User: The target is a Holliday junction resolvase from an uncultured archaeon, and the binder is a nanobody.

Target sequence: MNKIDIQRKRNDIRRLFKHSSGIHVNCIRINTGNTEEHERAKFDLCWRLQKLGHHFITEAEFEKGGRADLVNLDLGKCYEIVKSEGKKSIQLKQTKYPLPIEVFEI

Starting nanobody: QVQLVESGGGLVQAGGSLRLSCAASGFTGRILEMWWYRQAPGKEREWVAAIYDDDSKTWYADSVKGRFTISRDNAKNTVYLQMNSLKPEDTAVYYCNVLIKNSDGITKFYWGQGTQVTVSA

Predicted structure:
């Protein structure tokens, strides 16, 4: 896939998000409502994506509702970081999100 | 209980080759990502290479491109690092780091204990 096709795919995925989220590509935004452990894990995931040359959005709010901890714009998937989250909450998010969810346990 | 065992390290002269292995066991899911890191004495741990569950996608640090090759054998749950044209600056403890998706759909990173690579001038 050439550079133009890669950027088109990224932009198509970005269009799923509200402008207030979609403009913060490759920006690690902290959510003070989360624990330090959660936010450090989010940072680690972002830094790994940076090593791979993947683009990402954090605290990404979908146009149609819902918020993801991290979205990989190259792979078109969401990452959700959990410590004590129940299976029902994750299942509900998956039914509402237009992208697949990878659940990371810390 | 997930276990990662690195092997294949040792002492080699500059210009030589080594093949590192990292075998994963103790889980019921599958490996999504495999990473190699290394840490030389007195230095921070640094990334070396990565491979996703799609074997056609690999990534390398600039310092090892063209010399190192990462690969995986899904049937054996094993990742390899073929290291050619070794230099003294490649001397380090090499760690594998794997992302495992368990049968319940939850993913987590696991670290190996490391294997020593020493490259003499």
């Amino acid at each position: 896939m050439n550079k133009i096709d890669i950027q088109r795919k990224r932009n198509d995925i970005r269009r799923l998000f509200k402008h207030s989220s979609g403009i913060h590509v490759n920006c690690i935004r902290i959510n003070t409502g989360n624990t330090e452990e959660h936010e450090r894990a989010k940072f680690d995931l972002c830094w790994r994506l940076q090593k791979l040359g993947h683009h990402f959005i954090t605290e990404a709010e979908f146009e149609k509702g819902g918020r993801a901890d991290l979205v990989n714009l190259d792979l078109g998937k969401c990452y959700e970081i959990v410590k004590s989250e129940g299976k029902k909450s994750i299942q509900l998010k998956q039914t509402k999100y237009p992208l697949p969810i990878e659940v990371f346990e810390i | 209980q997930v276990q990662l065992v690195e092997s294949g390290g040792g002492l080699v002269q500059a210009g030589g080759s080594l093949r590192l292995s990292c075998a994963a066991s103790g889980f019921t899911g599958r490996i999504l990502e495999m990473w190699w890191y290394r840490q030389a004495p007195g230095k921070e741990r640094e990334w070396v290479a990565a491979i996703y569950d799609d074997d056609s996608k690999t990534w390398y640090a600039d310092s090892v491109k063209g010399r190192f090759t990462i690969s995986r054998d899904n049937a054996k749950n094993t990742v390899y690092l073929q290291m050619n044209s070794l230099k003294p600056e490649d001397t380090a403890v090499y760690y594998c780091n794997v992302l495992i998706k368990n049968s319940d759909g939850i993913t987590k990173f696991y670290w190996g204990q490391g294997t020593q690579v020493t490259v003499s001038a």

What is the site like?

Advisor: It spans target helix residues L45, R48, K51, L52 and K87, loop residues H54 and L75, and a strand from E102 to E105 that pairs with the binder's CDR3. Numbering is sequential along each chain, not an antibody scheme. All structures and binding changes here are computed, with none confirmed by measurement. Each candidate edits the template, the best binder so far.

User: Imagine a candidate with K101→H and K108→R. How does its affinity compare?

Advisor: It is predicted to be far lower. In the template's CDR3, K101 forms a salt bridge with target E102, and K108 grazes target E105. The candidate has no reliable pose, so contacts cannot explain the drop.

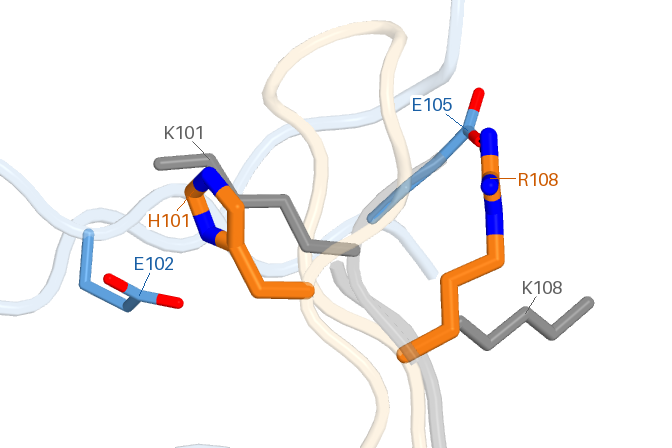
K101→H and K108→R near target E102 and E105, with old side chains gray, new ones orange and target residues blue. These views use one predicted model apiece and draw its polar contacts as dashes; only those that persist from model to model count as bonds in the text.

User: Is binding worse or better with T107→I and F109→L?

Advisor: Worse, by prediction. I107 keeps the backbone pairing with target V103 and E105 but lacks threonine's extra hydrogen bond to the V103 backbone. L109 still meets target R48 and F104. Either edit could be responsible.

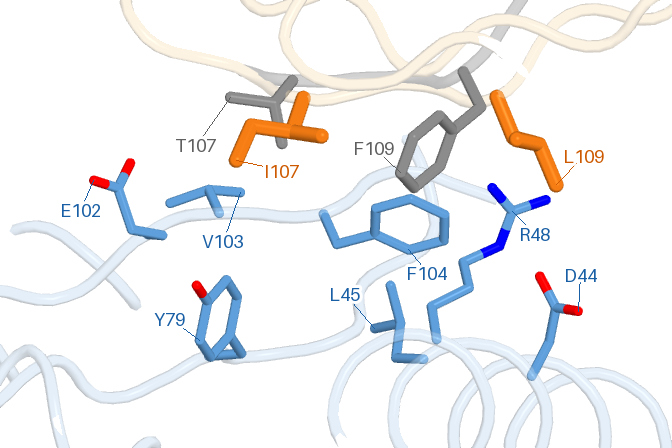
T107→I and F109→L with target R48, E102, V103 and F104.

User: Is the effect of L99→Y positive, negative or null?

Advisor: Strongly negative in the model. CDR3's L99 rests against target F104, and tyrosine yields no dependable pose. It may be too large for that space.

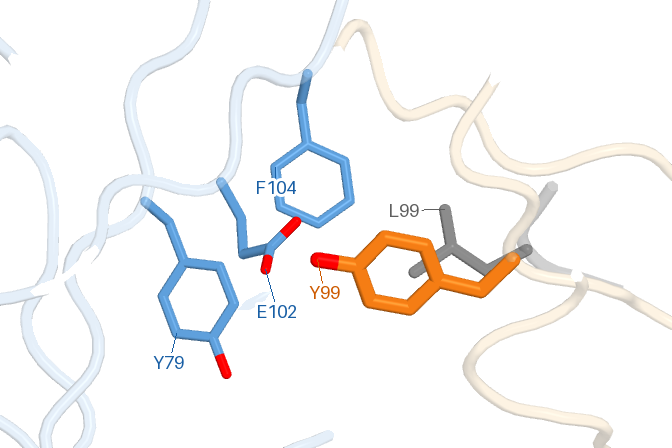
L99→Y with target Y79, E102 and F104.

User: Is a candidate with W35→D and K108→R the better binder?

Advisor: No, it is predicted to be far worse. CDR1's W35 lies against target R48 and L52, while K108 is peripheral. No credible pose emerges. Losing the broad ring is a plausible cause, though neither edit is isolated.

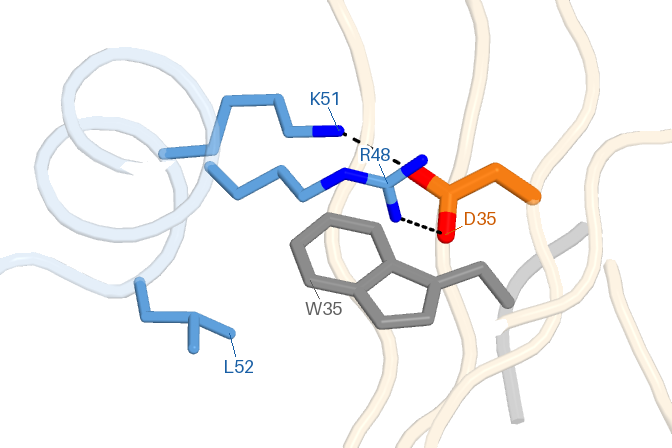
W35→D with target R48, K51 and L52.

User: Is D53→A harmful or helpful?

Advisor: Helpful, by prediction, and it enters the template. Neither residue at this CDR2 position steadily contacts the target, so the effect is probably indirect. Neighbouring Y52 switches from packing against target H54 to hydrogen bonding with it, and binder I106 reaches target K87.

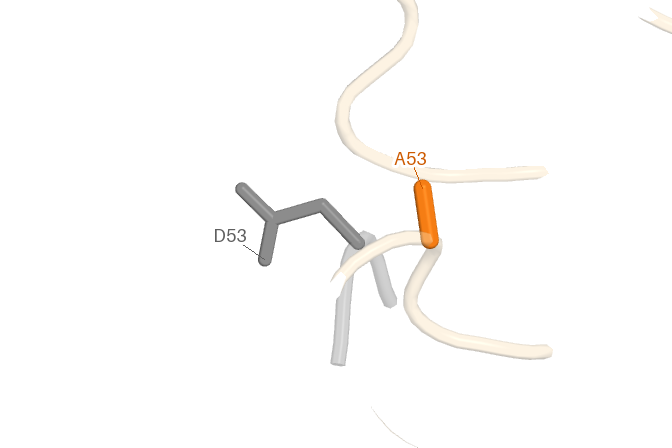
D53→A, with no target residue close enough to draw.

User: How does affinity compare with I106→T?

Advisor: It is predicted to be comparable, so I106 stays. Threonine keeps the packing against target K87 and V103 but loses E105, which now has binder D104's like charge nearby. This CDR3 position seems to tolerate a smaller, polar residue.

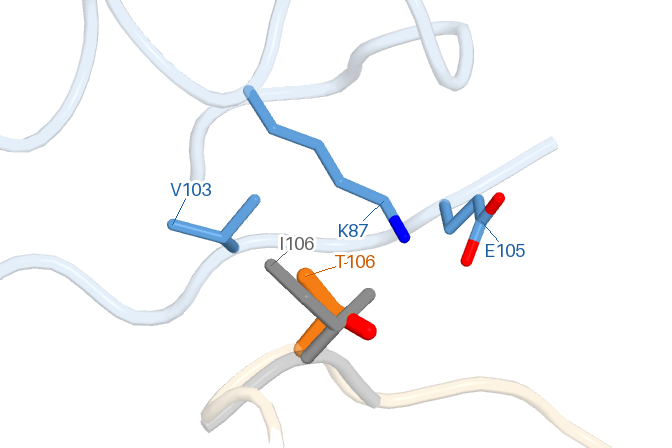
I106→T with target K87, V103 and E105.

User: Do W59→F and L99→F make binding worse or better?

Advisor: Much worse, in the model. CDR2's F59 still touches target L52 but lacks the ring NH that bonds to its backbone. F99 meets target R48 as well as F104. The lost bond, crowding at 99, or both could be responsible.

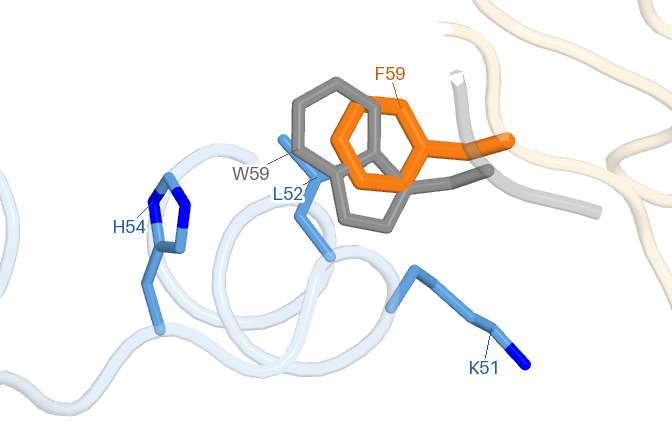
W59→F with target K51, L52 and H54.

User: What is the effect of L32→F with L99→Q?

Advisor: The predicted effect is strongly negative. CDR1's F32 presses against target E102, which loses its salt bridge to binder K101. Q99 still touches target F104, but an amide probably suits that ring less than leucine does. The edits' shares are unresolved.

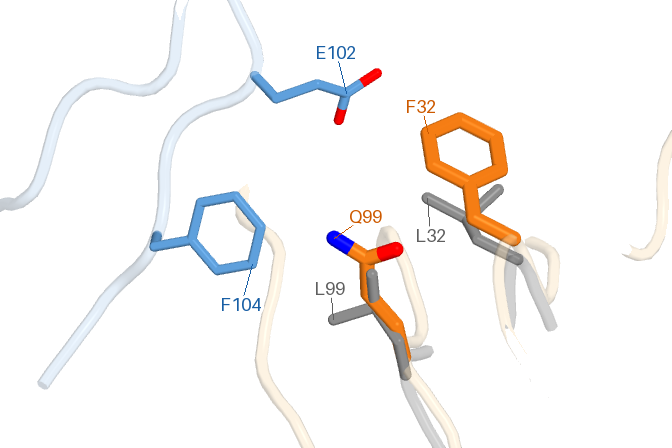
L32→F and L99→Q with target E102 and F104.

User: Does T107→F give a better binder?

Advisor: No, it is predicted to be worse. The ring adds packing against target F104, but the side-chain bond to target V103's backbone disappears, as does binder K101's salt bridge. Extra hydrophobic contact apparently does not repay the polar losses.

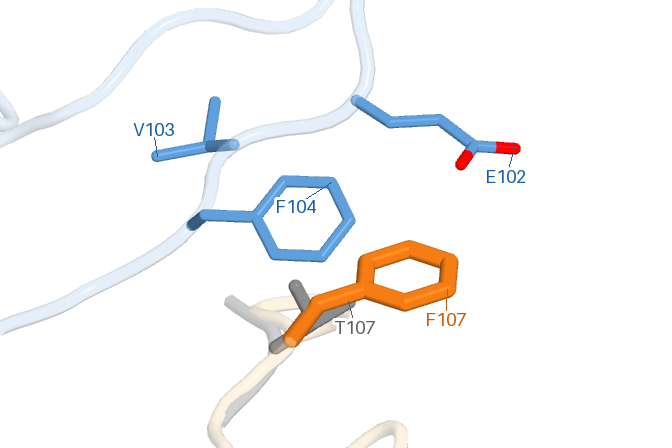
T107→F with target E102, V103 and F104.

User: Are Y52→R and L99→F harmful or helpful?

Advisor: Very harmful, as computed. Y52 packs against target L52 and L75 and bonds to H54, whereas arginine only brushes H54. F99 still meets target F104. Losing the tyrosine's contacts may matter, but so may the bulk at 99.

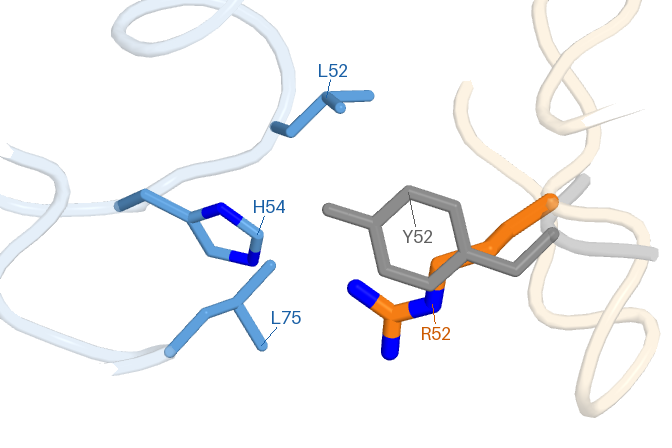
Y52→R with target L52, H54 and L75.

User: Imagine K57→R together with D104→E. How does affinity compare?

Advisor: It is predicted to be higher, and both edits join the template. CDR2's R57 skims target H54 and L75, where lysine has no steady contact. CDR3's E104 only grazes target K87, replacing aspartate's salt bridge. These contacts do not readily explain the gain.

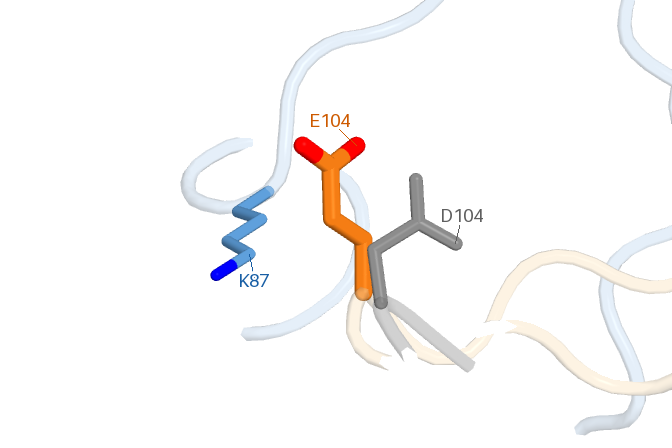
D104→E with target K87.

User: Is binding worse or better with T107→Y and F109→L?

Advisor: Far worse, by prediction. Y107 gains packing along the target strand and a bond to its E102, but gives up the side-chain bond to V103. L109 loses target F104, and binder Y52 and W59 lose their hydrogen bonds, suggesting that the wider interface shifts.

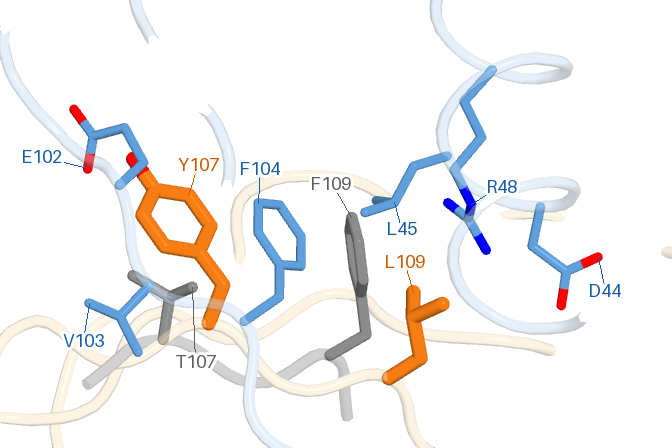
T107→Y and F109→L with target R48, E102, V103 and F104.

User: Is W35→E positive, negative or null?

Advisor: Strongly negative in the model, with no trustworthy pose. Glutamate could complement target R48's charge, but presumably cannot replace the ring covering R48 and L52.

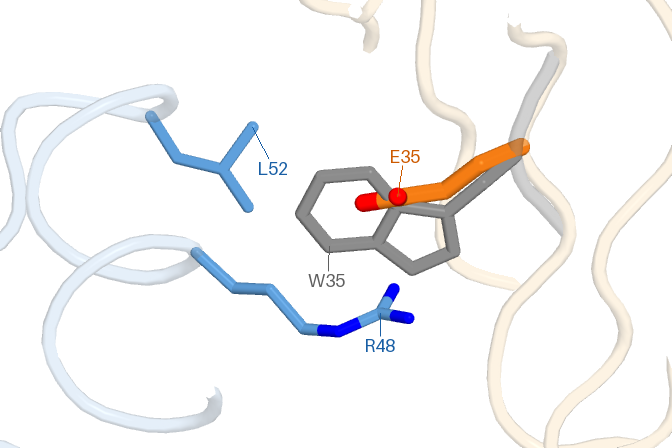
W35→E laid onto the earlier design's pose, with target R48 and L52.

User: Is a candidate with Y52→V and E104→D the better binder?

Advisor: No, it is predicted to be worse. Valine keeps target L52 but loses L75 and the bond to H54. Either acid at 104 only skims target K87, so the lost tyrosine seems the likelier cause, though it is not isolated.

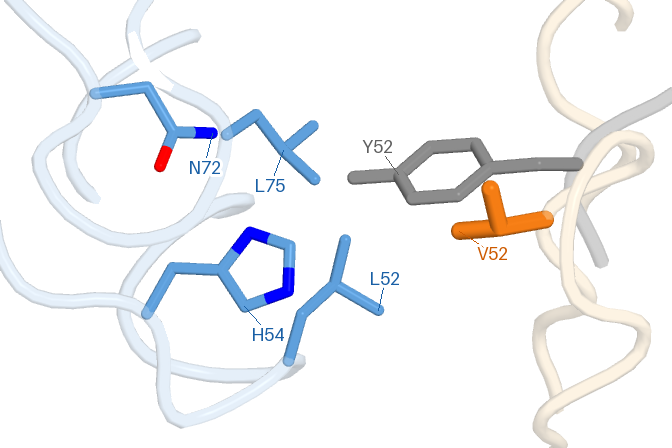
Y52→V with target L52, H54 and L75.

User: Does K101→L harm or help the complex?

Advisor: Neither; it is predicted to be roughly neutral, and K101 stays. Leucine loses the salt bridge to target E102 and makes no steady contact. That bridge therefore seems dispensable, and is a weak explanation for the earlier drops.

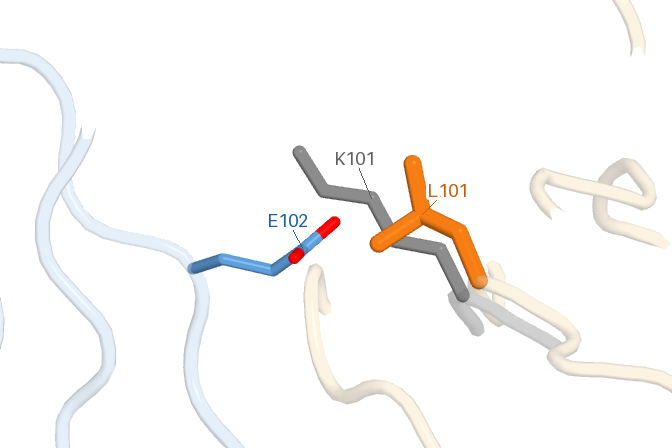
K101→L with target E102.

User: How does affinity compare with L32→T and T107→N?

Advisor: It is predicted to be higher, and the template takes both. N107 keeps the backbone pairing and the extra bond to target V103, while adding a bond to target E102 and packing against F104. Binder F109 reaches target L45, and T32 has no steady contact. The amide plausibly suits this strand edge, though T32 may contribute indirectly.

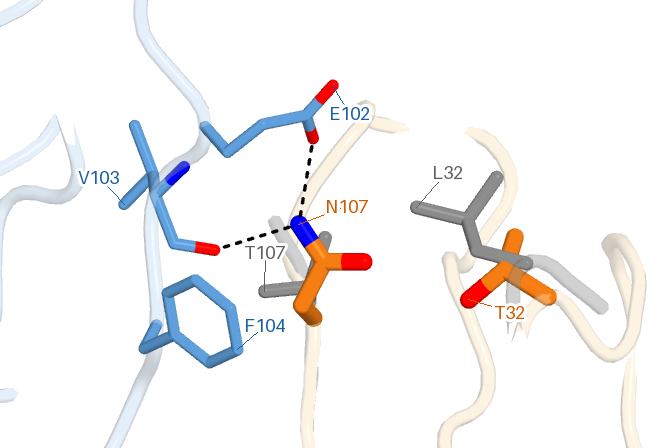
L32→T and T107→N with target E102, V103 and F104.

User: Is binding worse or better with W35→E and N97→Q?

Advisor: Far worse, as modelled. E35 forms salt bridges with target R48 and K51, and CDR3's Q97 keeps the bond to R48. However, tryptophan's packing is gone, along with the hydrogen bonds from binder Y52 and W59. Charge pairing appears a poor substitute for the ring.

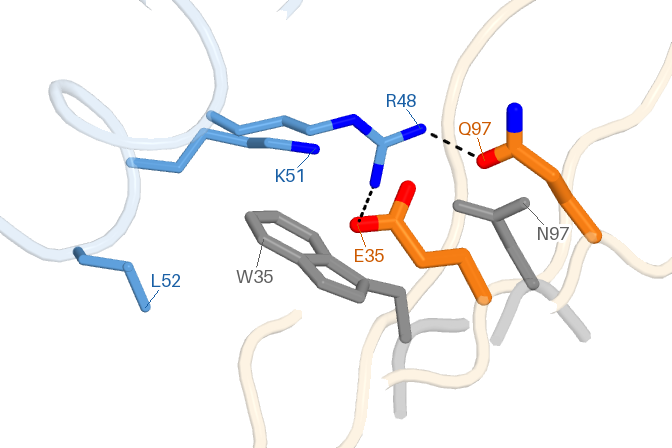
W35→E and N97→Q with target R48, K51 and L52.

User: Which design is best overall?

Advisor: The template carrying L32→T, D53→A, K57→R, D104→E and T107→N, which is predicted to bind far better than the start. Its interface is confidently modelled, and there E104 does form a salt bridge with target K87.

Final sequence: QVQLVESGGGLVQAGGSLRLSCAASGFTGRITEMWWYRQAPGKEREWVAAIYADDSRTWYADSVKGRFTISRDNAKNTVYLQMNSLKPEDTAVYYCNVLIKNSEGINKFYWGQGTQVTVSA

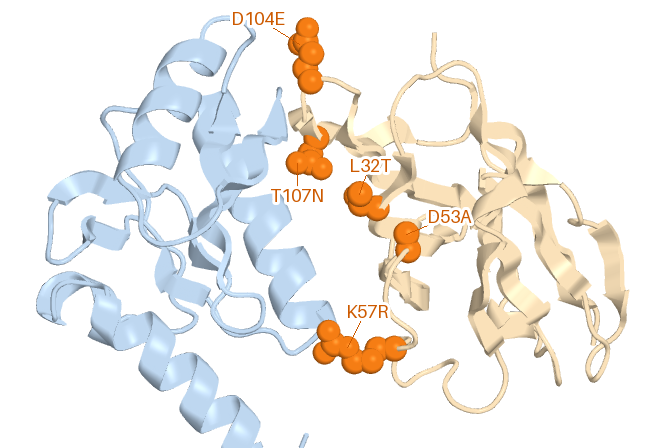
The final complex, with the target pale blue, the binder pale orange and side chains that differ from the start as orange spheres.

User: What does this target want from a binder?

Advisor: The predictions favor aromatic cover for the target helix: binder W35 on R48 and L52, W47 on K51, and Y52 and W59 on L52, with Y52 also bonding to target H54. Binder N97 bonds to target R48, while L99 and F109 lie against target F104. Along the target strand, they favor backbone pairing and a small polar side chain at binder 107 that can also bond to V103's backbone.

Binder positions 101 and 106 tolerate some change, and alanine is preferred to aspartate at 53. The predictions disfavor acids at 35, tyrosine at 99 and bulky hydrophobic residues at 107. Paired edits also suggest caution about other replacements of L99, and about giving up Y52, W59 or F109.